The starting design is a nanobody (VHH) directed at a NIPSNAP domain-containing protein from Gammaproteobacteria. It sits against the target's helices and a neighboring strand, mainly through CDR2 and CDR3. All structures and binding effects described here come from computation, not measurement. Residues are numbered sequentially along each chain, not by an antibody scheme.

Target: MKQLRIYTLKDKNTAETYFHHHWPKHLISLPKFGIFINNVYLGTDDQASQVIAIVTLPDGCDPHALNQEYMRSEEFKADMEGFDISGIIRVEEISLETTLF

Starting design: QVQLVESGGGLVQAGGSLRLSCAASGRTFDDYTMAWFRQAPGKEREFVAAVLVGGLPGYADSVKGRFTISRDNAKNTVFLQMNSLKPEDTAVYYCAAQRADFGINKDPSYDYWGQGTQVTVSS

Structure prediction before any mutation:
């Protein structure tokens, strides 16, 4: 099943750091937990403080439990090294039923 | 249920240090993001620091470099080491907990709160 994830960062510089330095590491770590990354975007204009991702989760998973497992992992901890977590103001997760094409 | 009890507050001179503790009881809190908030008289409660389920910390800009949050999951305890204290750090400090959620600096995200401990920093 697919999710849209919207990461709201405290400012543009934090969003750029998260997108350019930390998200490439997530591209390697997330698949180890069965999470596939369809795309990751850096917002522009009024959304320049946002990073947006489309991911695919394993069928039948509990998304909350899977996210907690990932957040406890040494992989996530290594991915986020040097990043102040207070820079992530909000993460929205929107479950997606289907795609047009 | 999670019950939270803070300790370690008191009176300290500017430039001094204090270490706050928050003991959690009832359930293991290793599934919870733990945080400290503070409220000065006449002000809204504000975020101070948080530590995620995996141990990653985050800080308000006003305390970065001076305060350190940590957790001991074996003892169900979270700590706030406060160094280089300033009079503007004077407040009631609250321990708070939420299930491993993002949005760590938002008051409404936290389900459980302690009663608070007073920290007073004199000039």
């Amino acid at each position: 099943m697919k999710q849209l994830r919207i990461y709201t960062l405290k400012d543009k510089n934090t969003a750029e750091t998260y997108f350019h330095h930390h998200w490439p590491k997530h591209l390697i770590s997330l698949p180890k937990f069965g999470i596939f990354i369809n795309n990751v975007y850096l917002g522009t204009d009024d959304q320049a403080s946002q990073v947006i991702a489309i991911v695919t989760l394993p069928d039948g998973c509990d998304p909350h439990a899977l996210n907690q497992e990932y957040m406890r992992s040494e992989e996530f901890k290594a991915d986020m090294e040097g990043f102040d977590i207070s820079g992530i103001i909000r993460v929205e997760e929107i479950s997606l039923e289907t795609t047009l094409f | 249920q999670v019950q939270l009890v803070e300790s370690g507050g008191g009176l300290v001179q500017a430039g001094g240090s204090l270490r706050l503790s928050c003991a959690a009881s009832g359930r293991t809190f290793d599934d919870y993001t733990m945080a400290w908030f503070r409220q000065a008289p006449g002000k809204e409660r504000e975020f101070v620091a948080a530590v995620l389920v995996g141990g990653l910390p985050g800080y308000a800009d006003s305390v970065k470099g001076r305060f350190t949050i940590s957790r001991d999951n074996a003892k169900n305890t979270v700590f706030l080491q406060m160094n280089s204290l300033k009079p503007e750090d004077t407040a009631v400090y609250y321990c708070a907990a939420q299930r491993a959620d993002f949005g760590i600096n938002k008051d409404p995200s936290y389900d459980y709160w302690g009663q608070g401990t007073q920290v007073t920093v004199s000039s």

In CDR2, Leu52, Val53 and Leu56 together cover the target's Met71, Arg72, Phe76, Lys77, Met80 and Ile85. In CDR3, Phe102 lies against target Met71 and Val91, and Ile104 against Ile85 and Ser86. Binder Asp31, Asp61 and Lys64 form salt bridges with target Arg72, Lys10 and Asp84, respectively. Swaps are always in the binder and are made on the running best, initially this design.

The first variant changes tyrosine 59 to valine, at a CDR2 residue with a backbone hydrogen bond to target Ser86. Per the model, the swap probably impairs recognition of the target. No reliable pose emerges. Valine can make the same backbone bond, so the ring may help hold this segment in place.

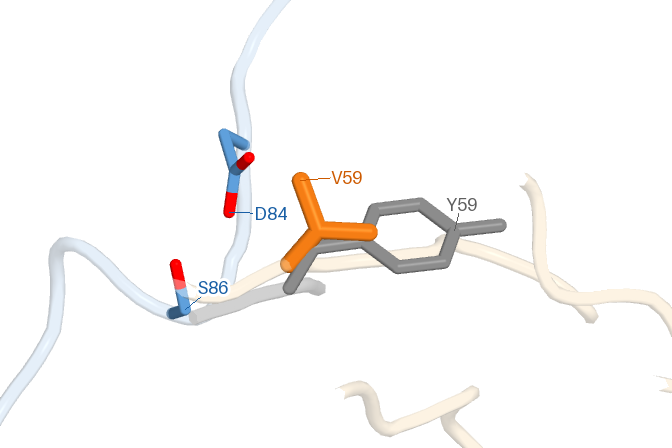
Tyrosine 59 to valine near target Asp84 and Ser86, with the old side chain gray, the new one orange and target residues blue. Here and below, any dashes link polar atoms that lie close in one sampled model; the text counts only contacts that most of the models share.

Alanine 100 to leucine alters a CDR3 residue that only grazes target His64. Predicted binding deteriorates versus the running best. The complex cannot be placed with confidence; leucine may be too long for the space beside the target helix.

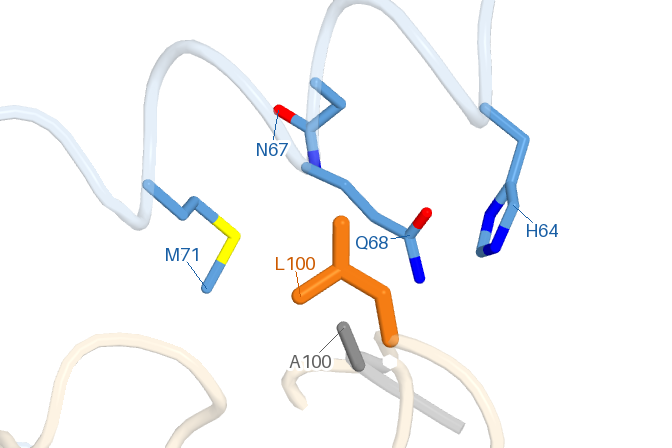
Alanine 100 to leucine, with target His64, Asn67, Gln68 and Met71.

Isoleucine 104 to valine trims a CDR3 side chain resting on target Ile85 and Ser86. This variant is predicted to be a stronger binder and becomes the running best. Valine keeps both contacts and adds a hydrogen bond between its backbone and that of target Ile88. Binder Arg99 also bonds to target His64, and binder Lys106 reaches target Ile89. Losing a methyl group may let the loop settle closer.

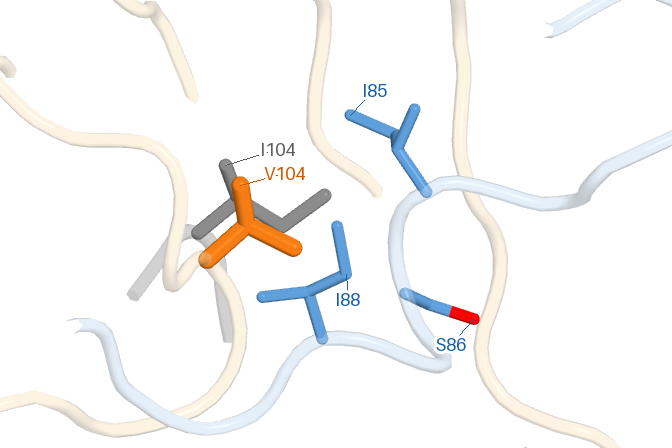
Isoleucine 104 to valine, with target Ile85, Ser86 and Ile88.

Phenylalanine 102 to leucine replaces a ring lying on target Met71, Ile88 and Val91. The variant is expected to bind about as well as the running best, which stays unchanged. Leucine retains Ile88 and Val91 but leaves Met71, and binder Val104 loses its backbone bond. The patch apparently accepts aliphatic and aromatic side chains alike.

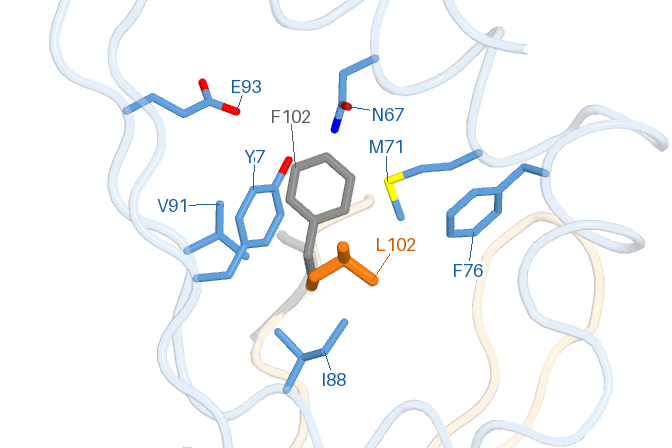
Phenylalanine 102 to leucine, with target residues including Met71, Phe76, Ile88 and Val91.

The next variant combines proline 57 to threonine, aspartate 101 to phenylalanine, phenylalanine 102 to leucine and lysine 106 to arginine. Beforehand, Pro57 bonds backbone to backbone with target Ile85, Asp101 skims Val91, Phe102 covers Met71, Ile88 and Val91, and Lys106 touches Ile89. Per the model, the set probably enhances recognition, and it is carried forward.

Thr57 keeps the backbone bond. Phe101 spreads over target Asn67, Met71 and Val91, Leu102 adds Phe76 to the old ring's partners, and Arg106 adds Arg90 despite their like charges. Val104 loses its bond to target Ile88. Greater nonpolar burial is a plausible explanation, but no single swap can be credited.

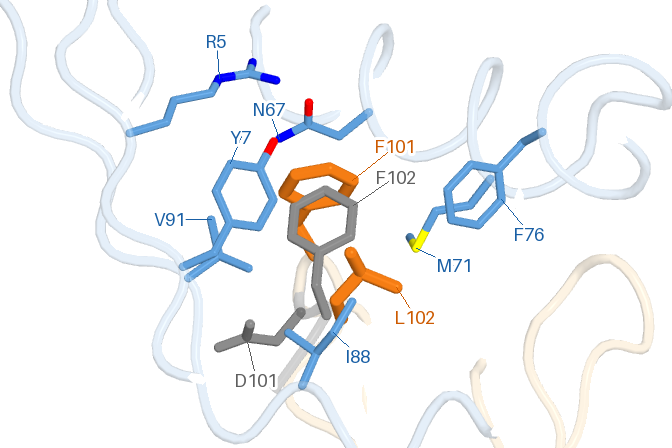
Phenylalanine 102 to leucine and aspartate 101 to phenylalanine, with target residues including Asn67, Met71, Phe76 and Val91.

Glycine 103 to asparagine adds a side chain where CDR3 brushes target Ile88, Ile89 and Arg90. Computed binding deteriorates sharply versus the running best. Asparagine meets Arg90 and bonds to the Val91 backbone, but binder Gly54 loses its backbone bond to target Lys77. A side chain here may shift the nanobody enough to disturb CDR2.

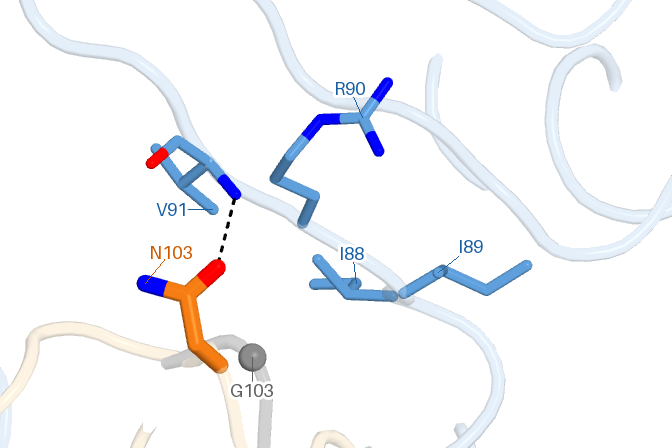
Glycine 103 to asparagine, with target Ile88, Ile89, Arg90 and Val91.

Threonine 57 to proline, glycine 58 to phenylalanine, tyrosine 59 to arginine and leucine 102 to proline come together. The first three line target Asp84 to Ser86, with backbone bonds from Thr57 and Tyr59, while Leu102 covers Met71, Phe76, Ile88 and Val91. The variant is predicted to be a far weaker binder than the running best, and has no dependable pose. Crowding at position 58 or a distorted CDR3 could contribute, though the effects are inseparable.

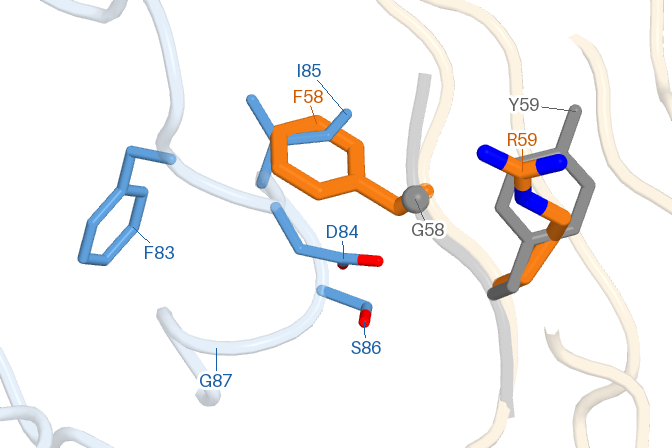
Glycine 58 to phenylalanine and tyrosine 59 to arginine, overlaid on the earlier design's pose beside target Phe83 to Gly87.

Aspartate 107 to glutamate lengthens a CDR3 residue with no lasting target contact. The variant is expected to bind much less tightly than the running best. Glutamate finds no partner either, yet binder Gly54 loses target Lys77 and Leu102 loses Phe76. Direct contacts do not explain this; aspartate may support the loop's shape.

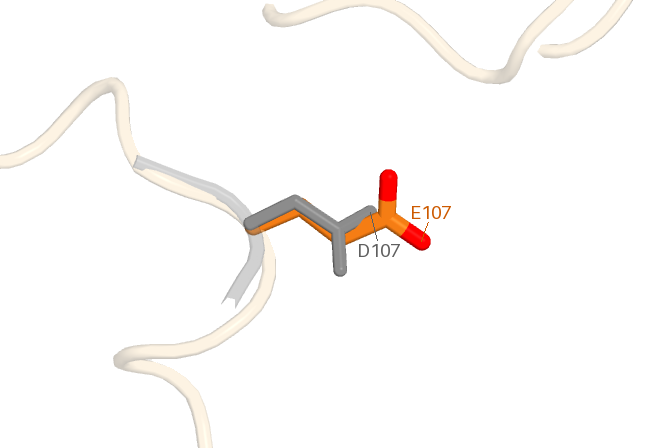
Aspartate 107 to glutamate, with no target residue near enough to draw.

Another variant joins aspartate 30 to tyrosine, aspartate 31 to tryptophan, leucine 52 to phenylalanine and glycine 103 to leucine. Asp30 grazes target Arg72, Asp31 forms a salt bridge with it, Leu52 rests on Met71 and Ile85, and Gly103 skirts Ile88 to Arg90. Per the model, these swaps probably impair recognition severely. No credible pose results. Added bulk and removal of the salt bridge are both possible causes.

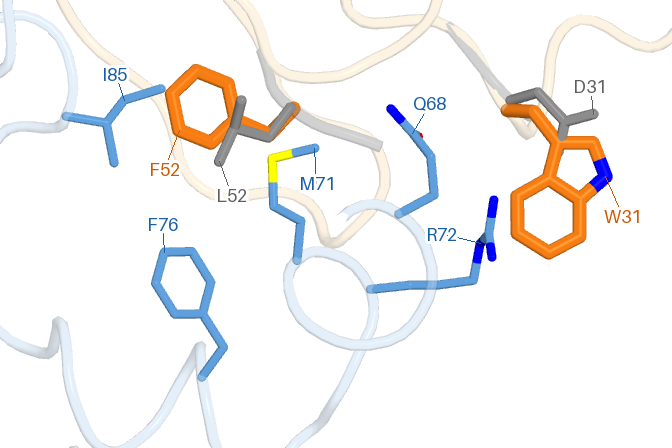
Leucine 52 to phenylalanine and aspartate 31 to tryptophan, overlaid on the earlier design's pose with target Gln68, Met71, Arg72, Phe76 and Ile85.

Threonine 57 to phenylalanine changes the residue paired with the backbone of target Ile85. Predicted binding falls far below that of the running best. Phenylalanine hardly reaches Ile85 and the pairing disappears. Binder Asp31 gains a bond to target Gln68, but Val53, Tyr59 and Leu102 lose target Arg72, Asp84 and Met71, respectively. The ring probably displaces CDR2.

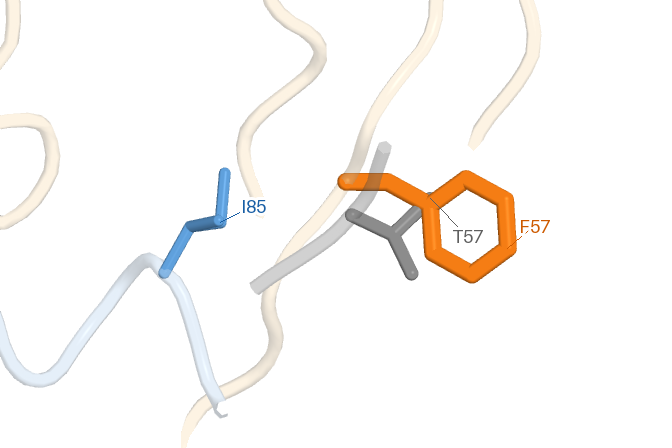
Threonine 57 to phenylalanine, with target Ile85.

Aspartate 30 to glycine removes a CDR1 side chain in slight contact with target Arg72. This variant is computed to be a much weaker binder than the running best. Its pose is uncertain. So light a contact explains little, although glycine may loosen CDR1 and forfeit some attraction to the arginine.

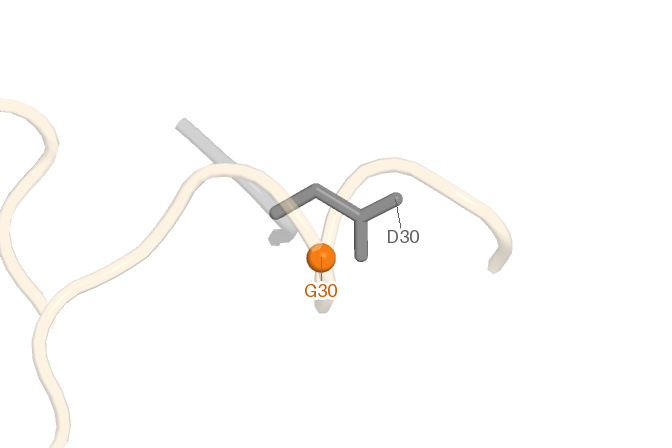
Aspartate 30 to glycine, with no target residue within drawing range.

Methionine 34 to valine, glutamine 98 to glycine, alanine 100 to valine and proline 108 to glutamate follow as a group. Only Ala100 touches the target, lightly, at Gln68 and Met71. The variant is expected to bind more tightly and becomes the running best. Val100 makes a backbone bond to target Gln68 as binder Arg99 loses one, and Phe101 extends to target Arg5 and Glu93. The other swapped residues remain off the interface. CDR3 may be better seated, though the responsible swap is unknown.

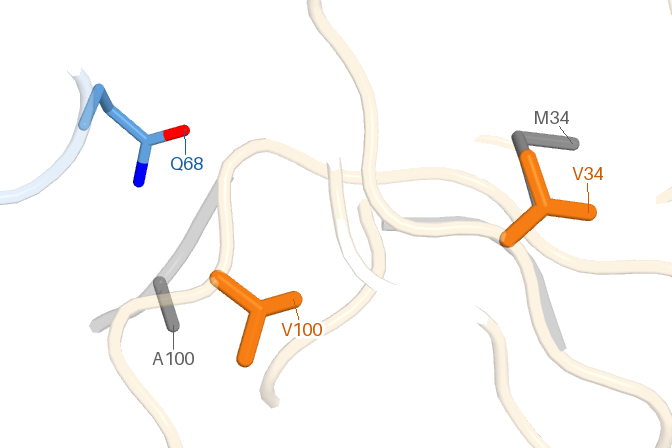
Alanine 100 to valine and methionine 34 to valine, with target Gln68.

Arginine 99 to glutamine removes a charge at the edge of target His64 and Gln68. Per the model, the swap probably leaves recognition intact, and it is not adopted. Glutamine makes the same glancing contacts, suggesting that the charge matters little here.

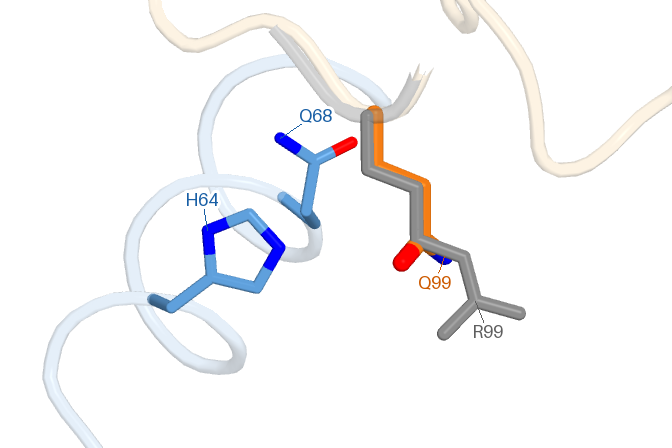
Arginine 99 to glutamine, with target His64 and Gln68.

Threonine 57 to proline, valine 100 to alanine, phenylalanine 101 to aspartate and valine 104 to isoleucine all restore starting residues. Thr57 and Val100 have backbone bonds to target Ile85 and Gln68, Phe101 spans Arg5, Asn67, Met71, Val91 and Glu93, and Val104 rests on Ile85 and Ser86. Modelled binding deteriorates versus the running best. Both backbone bonds vanish, while Ile104 keeps its partners. Asp101 bonds to target Asn67 but gives up Arg5 and Val91 and sits near the like-charged Glu93. Any of these changes could contribute.

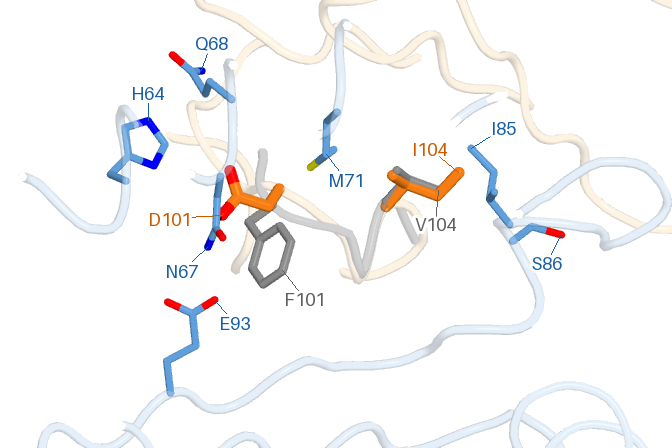
Phenylalanine 101 to aspartate and valine 104 to isoleucine, with target residues including Asn67, Met71, Ile85, Ser86 and Glu93.

Valine 100 to threonine introduces a hydroxyl at the residue whose backbone bonds to target Gln68. The variant is predicted to be a stronger binder and is carried forward. The bond persists, and binder Lys64 now lies against target Asp84. The contacts offer little explanation, but threonine keeps valine's compact shape and may better suit the polar surroundings.

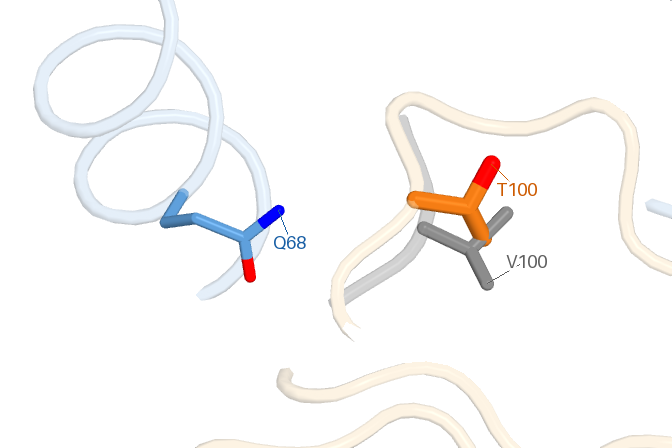
Valine 100 to threonine, with target Gln68.

Glycine 103 to tyrosine places a ring where the loop skims target Ile88 to Arg90. The variant is expected to bind far less tightly than the running best. Tyrosine lies along Ile89 to Val91 and bonds to the Val91 backbone, but binder Leu52 and Val53 leave target Met71, and Leu56 leaves Lys77. As with asparagine, local gains seem to come at the expense of CDR2.

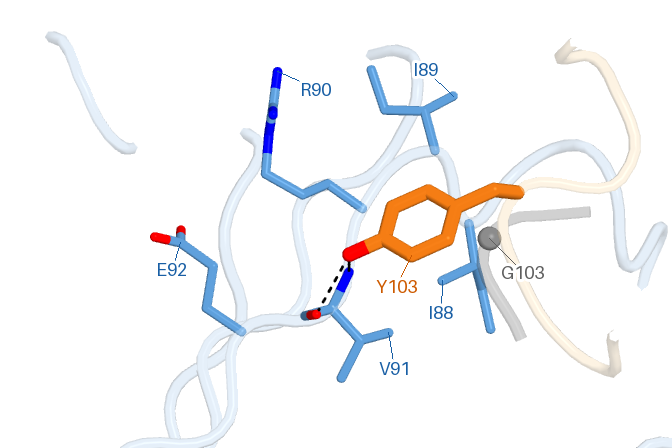
Glycine 103 to tyrosine, with target Ile88 to Glu92.

Threonine 57 to glycine strips the side chain from the backbone partner of target Ile85. Per the model, this probably impairs recognition greatly. The pairing survives, but binder Leu52 and Val53 lose target Met71, and Thr100 loses its bond to Gln68. Glycine may leave CDR2 too flexible.

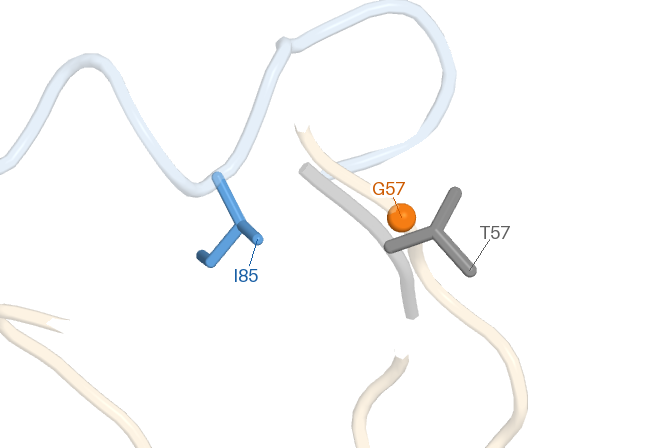
Threonine 57 to glycine, with target Ile85.

Glycine 54 to serine alters a CDR2 residue lightly touching target Met71, Arg72 and Lys77. Predicted binding deteriorates steeply versus the running best. Serine contacts Lys77 and makes a backbone bond to it, and CDR3 gains some packing. However, binder Leu52 and Val53 lose target Met71, and Val53 also loses Arg72. The loop may depend on glycine's small size or backbone freedom.

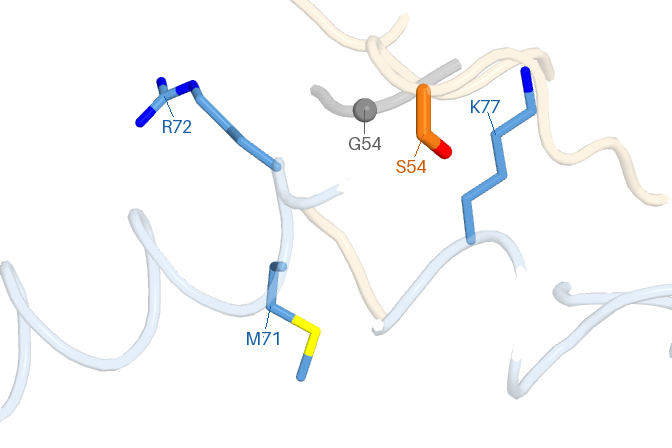
Glycine 54 to serine, with target Met71, Arg72 and Lys77.

The overall best is the valine 100 to threonine variant, which has a confidently modelled interface and is predicted to bind far better than the start. It carries Val34, Thr57, Gly98, Thr100, Phe101, Leu102, Val104, Arg106 and Glu108.

Final design: QVQLVESGGGLVQAGGSLRLSCAASGRTFDDYTVAWFRQAPGKEREFVAAVLVGGLTGYADSVKGRFTISRDNAKNTVFLQMNSLKPEDTAVYYCAAGRTFLGVNRDESYDYWGQGTQVTVSS

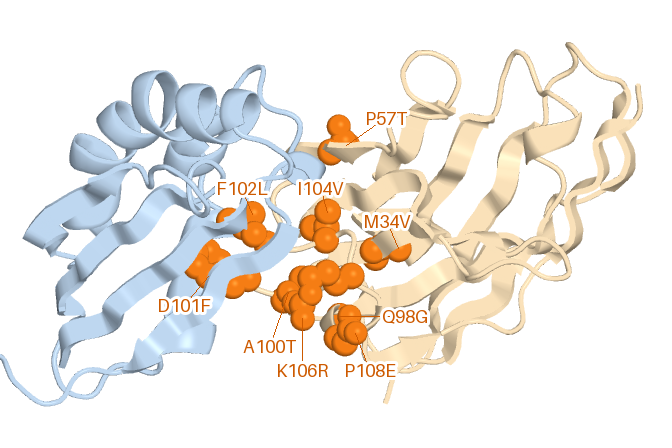
The final complex, with the target pale blue, the binder pale orange and side chains differing from the start as orange spheres.

The predictions favor nonpolar coverage of the target's Met71, Phe76, Ile85, Ile88 and Val91. Binder Leu52, Val53 and Leu56 supply it from CDR2, and Phe101, Leu102 and Val104 from CDR3, although Phe101 is never tested alone. Position 104 prefers valine to isoleucine, and position 100 does best with compact, polar threonine. Thr57 and Tyr59 hold backbone bonds along target Asp84 to Ser86, while binder Asp31, Asp61 and Lys64 complement the target's surrounding charges.

The predictions also favor keeping binder Gly54, Gly103, Asp30 and Asp107, however little they touch the target. They argue against glycine or a large ring at 57, valine at 59 and leucine at 100, and against new contacts that come at the cost of CDR2's hold on the target.